# Fitting a nanobody to a minor capsid protein

An asparagine in a loop of the target, a minor capsid protein from Oscillospiraceae, forms hydrogen bonds with CDR1 of the starting nanobody. Nearby, a target helix presents alanines between charged side chains. All structures and outcomes here are computed predictions, untested by experiment.

Target sequence: MTNLQYKNHTFQPNPRRISVSYVQNIAAHLLPAYGTLSQPLGPRCRVVRCEGEVFDTSNADTAAAKLRAIAALCDDSASGMLYLPTGQQFEAVVSRFSYTAQGDGRILSYAVEFTETERKGVQEE

Starting nanobody: QVQLQESGGGLVQPGGSLRLSCAASGTSLKSKAMGWYRQAPGKERELVASILGGGNTDYAESVEGRFTISRDNVKNTLYLQMNSLKPEDTAMYYCRDLLSDSWGQGTQVTVSS

Predicted complex (target, then binder):
Amino acid sequence: MTNLQYKNHTFQPNPRRISVSYVQNIAAHLLPAYGTLSQPLGPRCRVVRCEGEVFDTSNADTAAAKLRAIAALCDDSASGMLYLPTGQQFEAVVSRFSYTAQGDGRILSYAVEFTETERKGVQEE
Amino acid sequence: QVQLQESGGGLVQPGGSLRLSCAASGTSLKSKAMGWYRQAPGKERELVASILGGGNTDYAESVEGRFTISRDNVKNTLYLQMNSLKPEDTAMYYCRDLLSDSWGQGTQVTVSS
């Protein structure tokens, strides 16, 4: 089993859900007598959204400490290598982080988003 | 693979000092969010000190001013300096990556009068 890793930070357990978005830039052209032509312009940077929970059976402060550790990844503006459980890897930054707390804070739900920093499009010379 | 080894525990009199060490292999502690936890007999584990990737530290109220967490990136080792020890500090102490769900064996600290 491969764990999600960003830089040297390994998520154990893995986020409950990892979603990877692939998007291509499209230019739409209205052509008289032909209708619409969609022109592919190349891929956008991928976006990875991770959702999970942090908890500890011992103390609510422990769950909050784990959450702060994940949130601190947003405070570093430097990009780093993101390794997906599928074996894919690419340079990314943390682009978004949010959480939801319930009750005494022993279980905290989080969402963290990574954005690929650069993706090469059509191969040129 | 990744291994964390706690050491430095022992028997000490009240008011004494100990320094716990957590040696890491298979990974770098640089920029990791790390913590020291303890579990006294019959009680739940609690986080006593943490250090984030940027160096920010945080402490449980019960140990603030007495315990200091630090990291030596050259030796790849996490430390917990424990001063002014009290009998209530008696517990098994563990170091851990805050993102991890696994626990090591820990090192025992006993403060007896």

Numbering is sequential along each chain, and residues are the nanobody's unless marked as the target's. Each variant is made from the best design so far, the parent sequence, and replaces it only by improving on it.

## CDR1 and CDR3 along the target loop

Is the nanobody improved by p.Lys32Leu? Lys32, in CDR1, rests against target Asn8 and hydrogen-bonds to its backbone.

Result: It appears not; predicted binding worsens. No reliable pose emerges. Leucine's side chain cannot make that hydrogen bond, which may matter in this parent sequence.

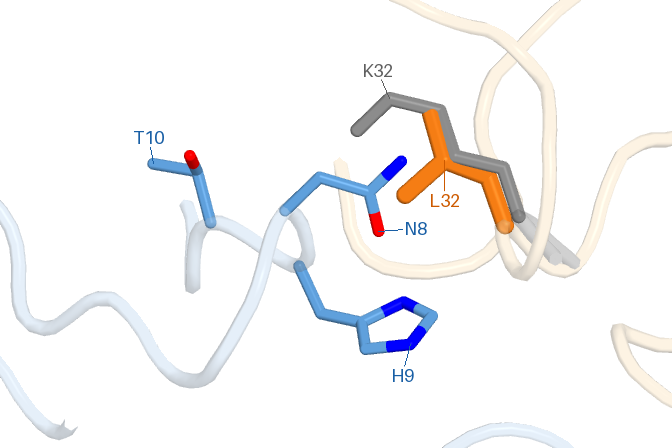
The p.Lys32Leu mutation is overlaid on the parent pose, with the old side chain gray, the new one orange, and target Asn8, His9 and Thr10 blue. Here and below, any dashes link polar atoms that lie close in one sampled model; only those that persist from model to model count as bonds in the text.

How do p.Lys32Leu, p.Arg96Trp and p.Leu99Thr together affect binding? Lys32 holds target Asn8. In CDR3, Arg96 sits near the like-charged target Lys66, while Leu99 touches target Ile70 and pairs backbones with target Gln12.

Result: Predicted binding strength decreases. The placement is uncertain, and any relief of charge repulsion seems insufficient to offset the other changes.

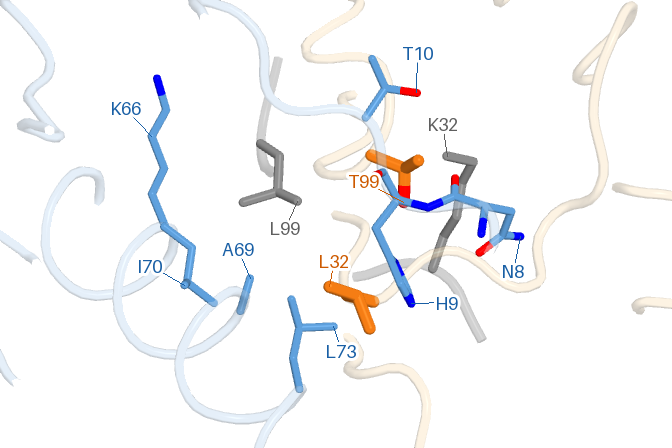
Overlaid p.Lys32Leu and p.Leu99Thr appear with target Asn8 and Ile70.

Does p.Asp101Glu lose or gain affinity? Asp101, in CDR3, forms a salt bridge with target Lys66 and a backbone hydrogen bond with target Gln12.

Result: It is predicted to lose affinity, with no dependable pose. The charge is kept, so glutamate's extra length may be the problem.

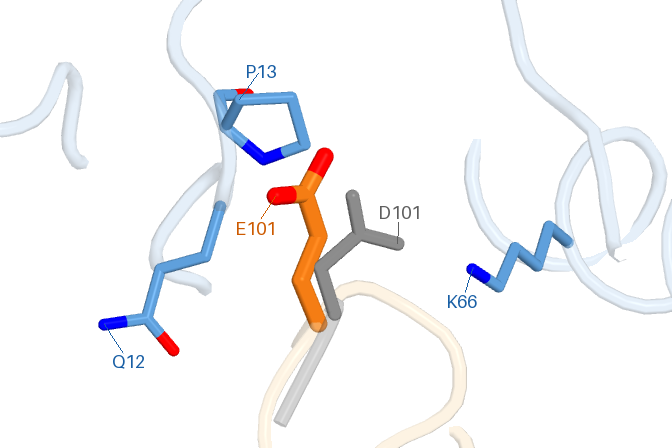
Overlaid p.Asp101Glu appears with target Gln12 and Lys66.

Does p.Ser31Phe outperform the parent sequence? Ser31, in CDR1, only grazes target His9.

Result: No, it is predicted to underperform. The complex is unresolved; perhaps an aromatic ring is too bulky beside this loop.

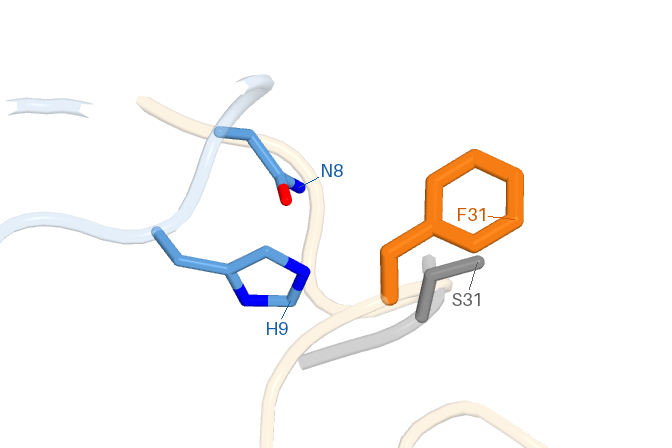
Overlaid p.Ser31Phe appears with target Asn8 and His9.

Do p.Arg96Asp and p.Leu99Phe make a stronger or weaker binder? Arg96 lies near target Lys66, and Leu99 against target Ile70.

Result: Weaker, as modelled, and without a settled pose. Aspartate should suit a neighbouring lysine, so the larger phenylalanine may be responsible, but the effects cannot be separated.

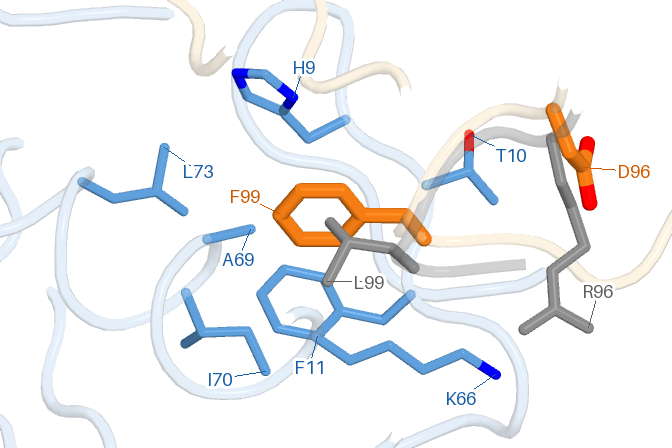
The p.Arg96Asp and p.Leu99Phe mutations appear with target Phe11, Lys66 and Ile70.

Is the nanobody improved by p.Lys32Thr, which replaces the lysine bonded to target Asn8?

Result: It appears not; computed binding worsens. The pose is unreliable, and threonine may be too short to reach the target backbone.

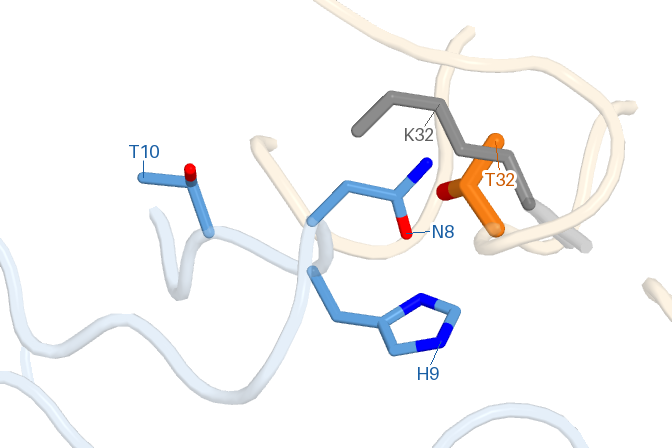
Overlaid p.Lys32Thr appears with target Asn8 and His9.

## CDR2, CDR1 and the target helix

What do p.Lys32Tyr and p.Leu52Ile do to binding? Lys32 contacts target Asn8, while Leu52, in CDR2, brushes target Arg68, Ala69 and Ala72.

Result: Predicted binding strength decreases. With no trustworthy pose, contacts cannot show whether the ring or the altered branching is responsible.

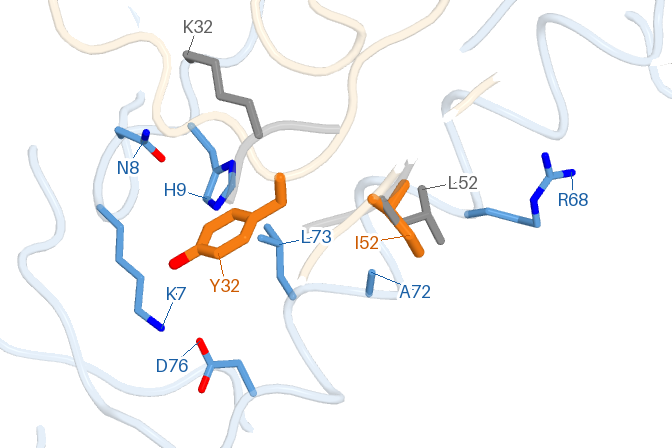
Overlaid p.Lys32Tyr and p.Leu52Ile appear with target Asn8, Arg68 and Ala72.

Does p.Ser50Leu lose or gain affinity? Ser50, in CDR2, just reaches target Arg68.

Result: It gains predicted affinity and becomes the parent sequence. Leu50 lightly touches target Ala65 and Arg68. Ser100 trades its hydrogen bond to target Gln12 for backbone pairing with target Thr10, Leu98 leaves target Ala69, and Asp101 loses its salt bridge. A larger nonpolar side chain by the helix may reseat CDR3, since its own contacts explain little.

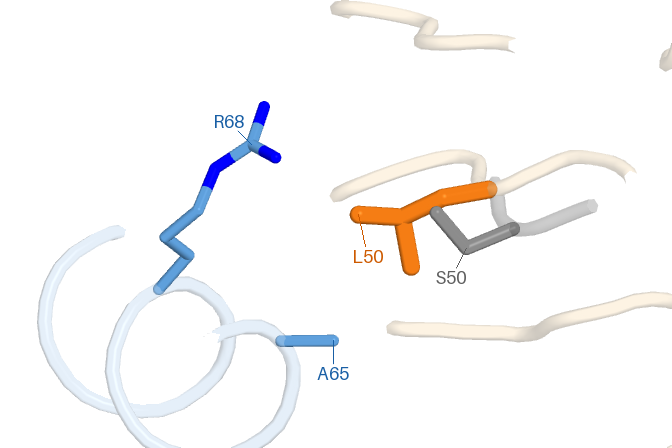
The p.Ser50Leu mutation appears with target Ala65 and Arg68.

Does a variant with p.Leu29Ile, p.Ser31Asn and p.Asn56Arg outperform the parent sequence? In CDR1, Leu29 skims target Asn8 and Ser31 target His9; Asn56, in CDR2, has no lasting contact.

Result: Yes, it is predicted to outperform, and all three mutations carry forward. Ile29 still skims target Asn8, Asn31 brushes target His9 and Asp76, and Arg56 approaches the like-charged target Arg68. These contacts do not readily explain the gain.

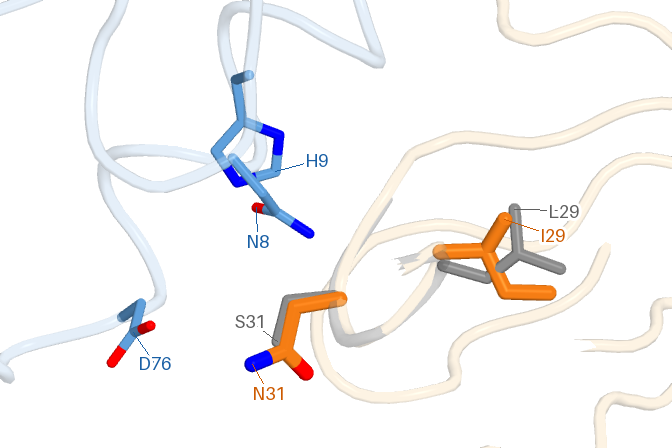
The p.Leu29Ile and p.Ser31Asn mutations appear with target Asn8, His9 and Asp76.

## The CDRs across loop and helix

Do p.Ser28Asn, p.Leu50Phe and p.Arg96Ser make a stronger or weaker binder? The backbone of Ser28, in CDR1, bonds to target Asn8, Leu50 grazes target Arg68, and Arg96 neighbours target Lys66.

Result: Much weaker, by prediction. No clear pose forms. Phenylalanine might crowd the helix, though any of the three could contribute.

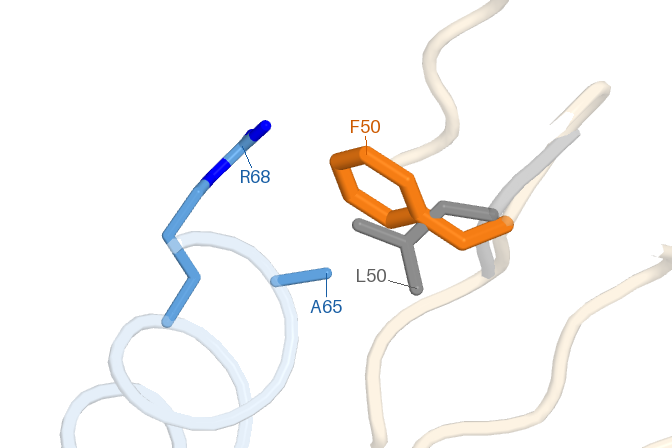
Overlaid p.Leu50Phe appears with target Ala65 and Arg68.

Is the nanobody improved by p.Asp58Leu, p.Leu99Arg and p.Ser100Asp? Asp58, in CDR2, forms a salt bridge with target Arg68. Leu99 nestles against target His9, Phe11 and Ile70, and Ser100 pairs with target Thr10.

Result: It appears not; predicted binding worsens greatly. The placement is doubtful, plausibly because a salt bridge is removed while charge enters a largely nonpolar patch.

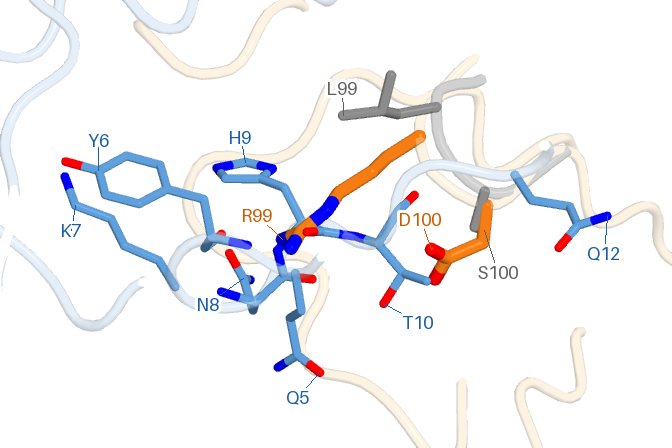
Overlaid p.Leu99Arg and p.Ser100Asp appear with target His9, Thr10 and Gln12.

How do p.Lys32Asn, p.Leu50Ser and p.Leu99Ile affect binding? Lys32 bonds to target Asn8, Leu50 skims target Arg68, and Leu99 meets target His9, Phe11 and Ile70.

Result: Computed binding strength falls sharply, leaving no credible pose. Undoing the helpful Leu50 probably contributes, and the other mutations may add to the loss.

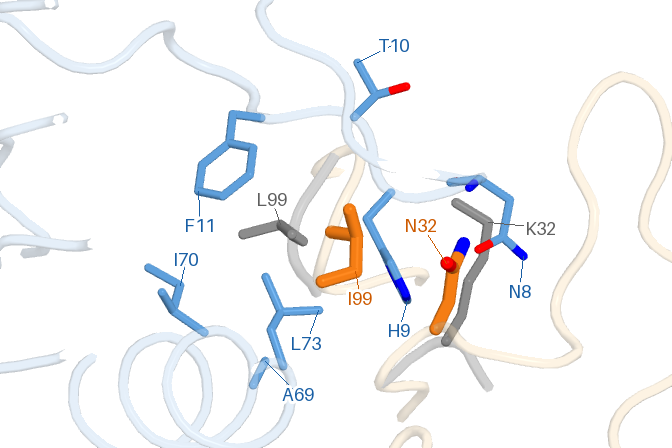
Overlaid p.Lys32Asn and p.Leu99Ile appear with target Asn8, Phe11 and Ile70.

Does combining p.Lys32Leu with p.Ala33Ser lose or gain affinity? Lys32 bonds to target Asn8, and its CDR1 neighbour Ala33 rests on target Ala69.

Result: The variant gains predicted affinity and becomes the parent sequence. Leu32 lies against target Asn8 and His9, and Ser33 keeps the contact with target Ala69. Asn31 now hydrogen-bonds to target Asp76, and Leu98 returns to target Ala69. Because p.Lys32Leu alone hurt the starting design, its packing may suffice only alongside Ser33 or the intervening mutations.

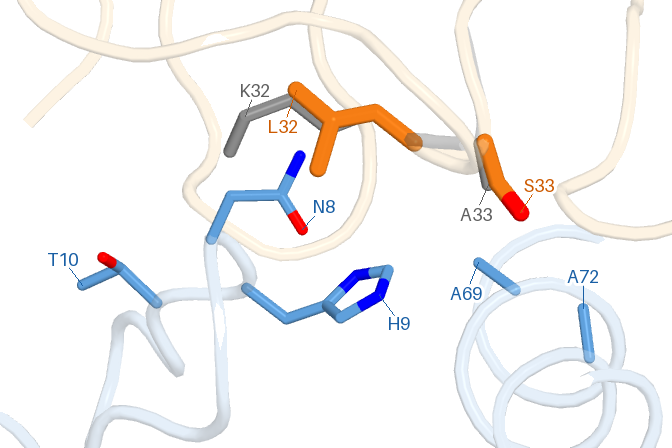
The p.Lys32Leu and p.Ala33Ser mutations appear with target Asn8, His9 and Ala69.

Does a variant with p.Leu50Ile and p.Asp58Lys outperform the parent sequence? Leu50 brushes target Arg68, the salt-bridge partner of Asp58.

Result: No, it is predicted to underperform badly. The pose shifts, neither new residue keeps a steady contact, and the bonds from Asn31 to target Asp76 and Arg96 to target Asp61 disappear. Repulsion between Lys58 and target Arg68 is a plausible cause, though not isolated.

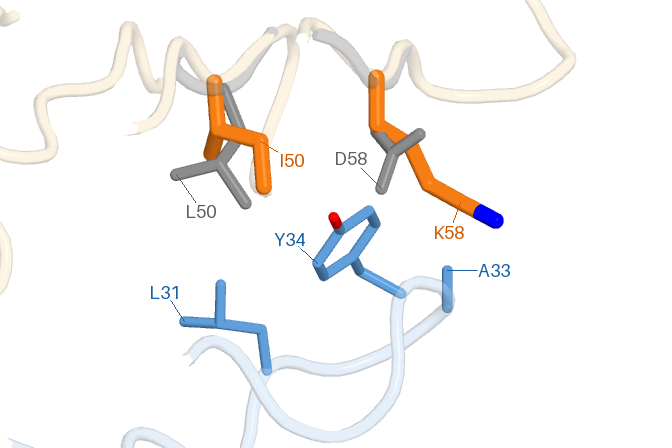
The p.Leu50Ile and p.Asp58Lys mutations appear with target Leu31, Ala33 and Tyr34, the parent overlaid on the new pose.

## CDR3 and its neighbours

Do p.Leu32Asn and p.Leu99Arg make a stronger or weaker binder? Leu32 covers target Asn8 and His9; Leu99 contacts target His9, Thr10, Phe11 and Ile70.

Result: Far weaker, as modelled, with no convincing pose. Exchanging both leucines for polar side chains probably disrupts packing along the loop.

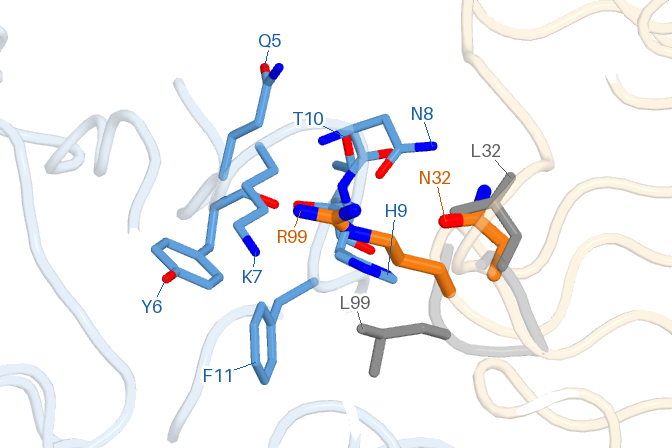
Overlaid p.Leu32Asn and p.Leu99Arg appear with target Asn8, His9 and Phe11.

Is the nanobody improved by p.Leu50Asn, p.Arg96Tyr and p.Asp101Gln? Leu50 grazes target Arg68, Arg96 forms a salt bridge with target Asp61 near target Lys66, and Asp101 just reaches target Gln12.

Result: It appears not; predicted binding is far worse. The pose is undetermined, and losing both Leu50 and the salt bridge may be why.

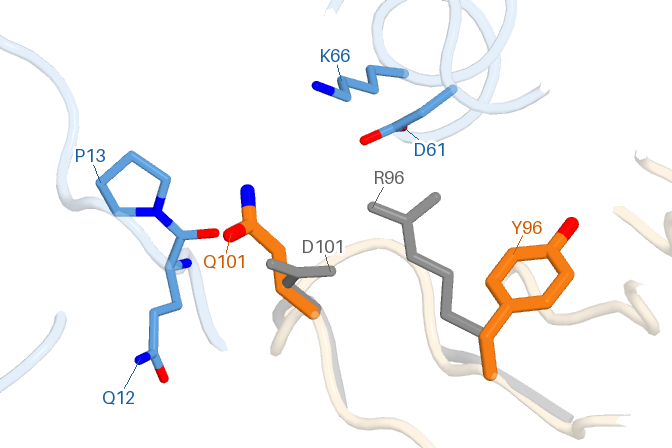
Overlaid p.Arg96Tyr and p.Asp101Gln appear with target Gln12, Asp61 and Lys66.

What does p.Leu99Arg alone do to binding? Leu99 sits between the target's His9 to Phe11 stretch and its Ile70.

Result: Predicted binding strength drops steeply, and no reliable pose remains. This mutation is enough for a large loss, probably because a long, charged side chain fits poorly in the nonpolar patch.

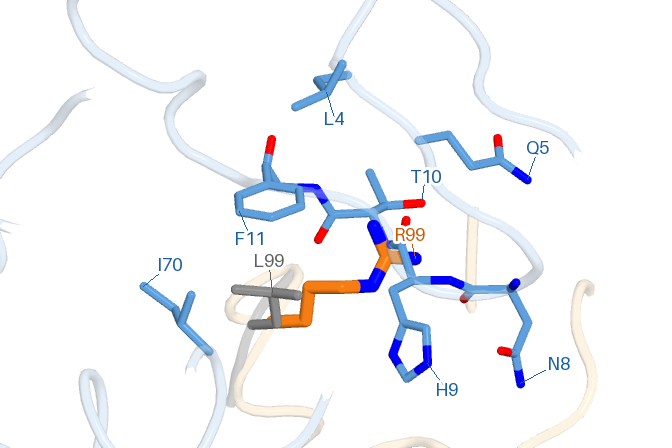
Overlaid p.Leu99Arg appears with target His9, Phe11 and Ile70.

Does a variant with p.Ile29Ser, p.Leu32Gln and p.Arg96Tyr lose or gain affinity? Ile29 skims target Asn8, Leu32 covers target Asn8 and His9, and Arg96 pairs with target Asp61.

Result: It loses much predicted affinity. Ser29 still skims target Asn8, while Gln32 retains only target His9. Tyr96 lies against target Thr62 and Lys66, hydrogen-bonding to the latter. Asn31, Tyr37 and Leu50 gain contacts, but these may not compensate for the lost salt bridge and CDR3's lost packing against target Thr10 and Phe11.

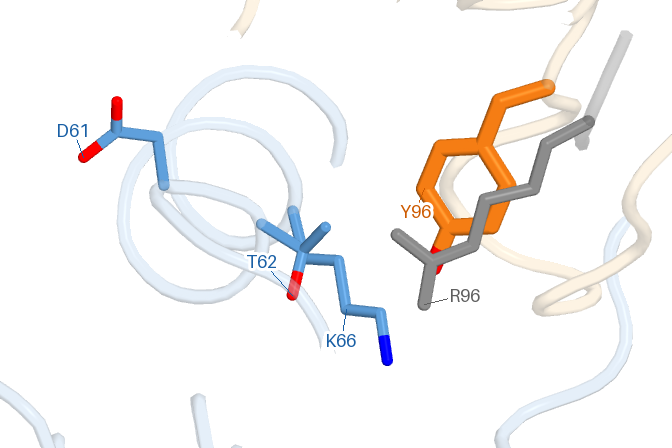
The p.Arg96Tyr mutation appears with target Asp61, Thr62 and Lys66.

## The whole interface

The best design carries p.Leu29Ile, p.Ser31Asn, p.Lys32Leu, p.Ala33Ser, p.Ser50Leu and p.Asn56Arg. Its interface is confidently modelled, and it is predicted to bind far better than the start.

Final nanobody: QVQLQESGGGLVQPGGSLRLSCAASGTSIKNLSMGWYRQAPGKERELVALILGGGRTDYAESVEGRFTISRDNVKNTLYLQMNSLKPEDTAMYYCRDLLSDSWGQGTQVTVSS

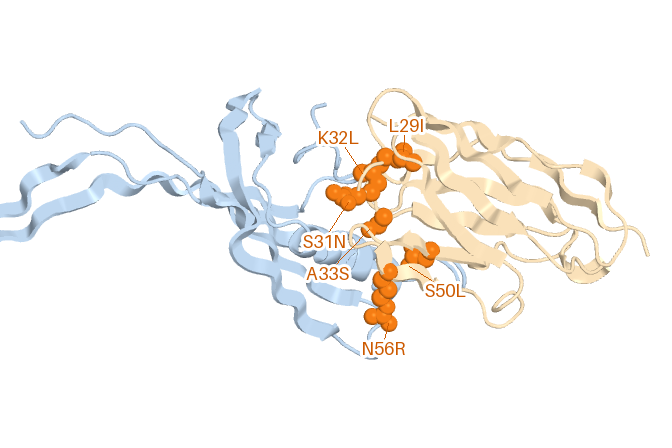
The final complex shows the target in pale blue and the nanobody in pale orange, with mutated side chains as orange spheres.

Along the target loop, the predictions favor backbone hydrogen bonds: Ser28 and Lys30 to target Asn8, Leu99 to target Gln12, and Ser100 to target Thr10. They also favor leucines, with Leu99 against target Phe11 and Ile70, Leu98 on target Ala65 and Ala69, and Leu50 beside the helix. Only Leu50 has a benefit shown in isolation; Leu32 is favored only in the later background, together with Ser33.

Around this core, the predictions favor complementary polar partners: Asp58 for target Arg68, Arg96 for target Asp61, and Asn31 for target Asp76. They argue against arginine at position 99 and, in the starting background, phenylalanine at 31, threonine at 32 or glutamate at 101. Replacing Asp58 or Arg96 also looks unfavorable, though that evidence comes only from combined mutations.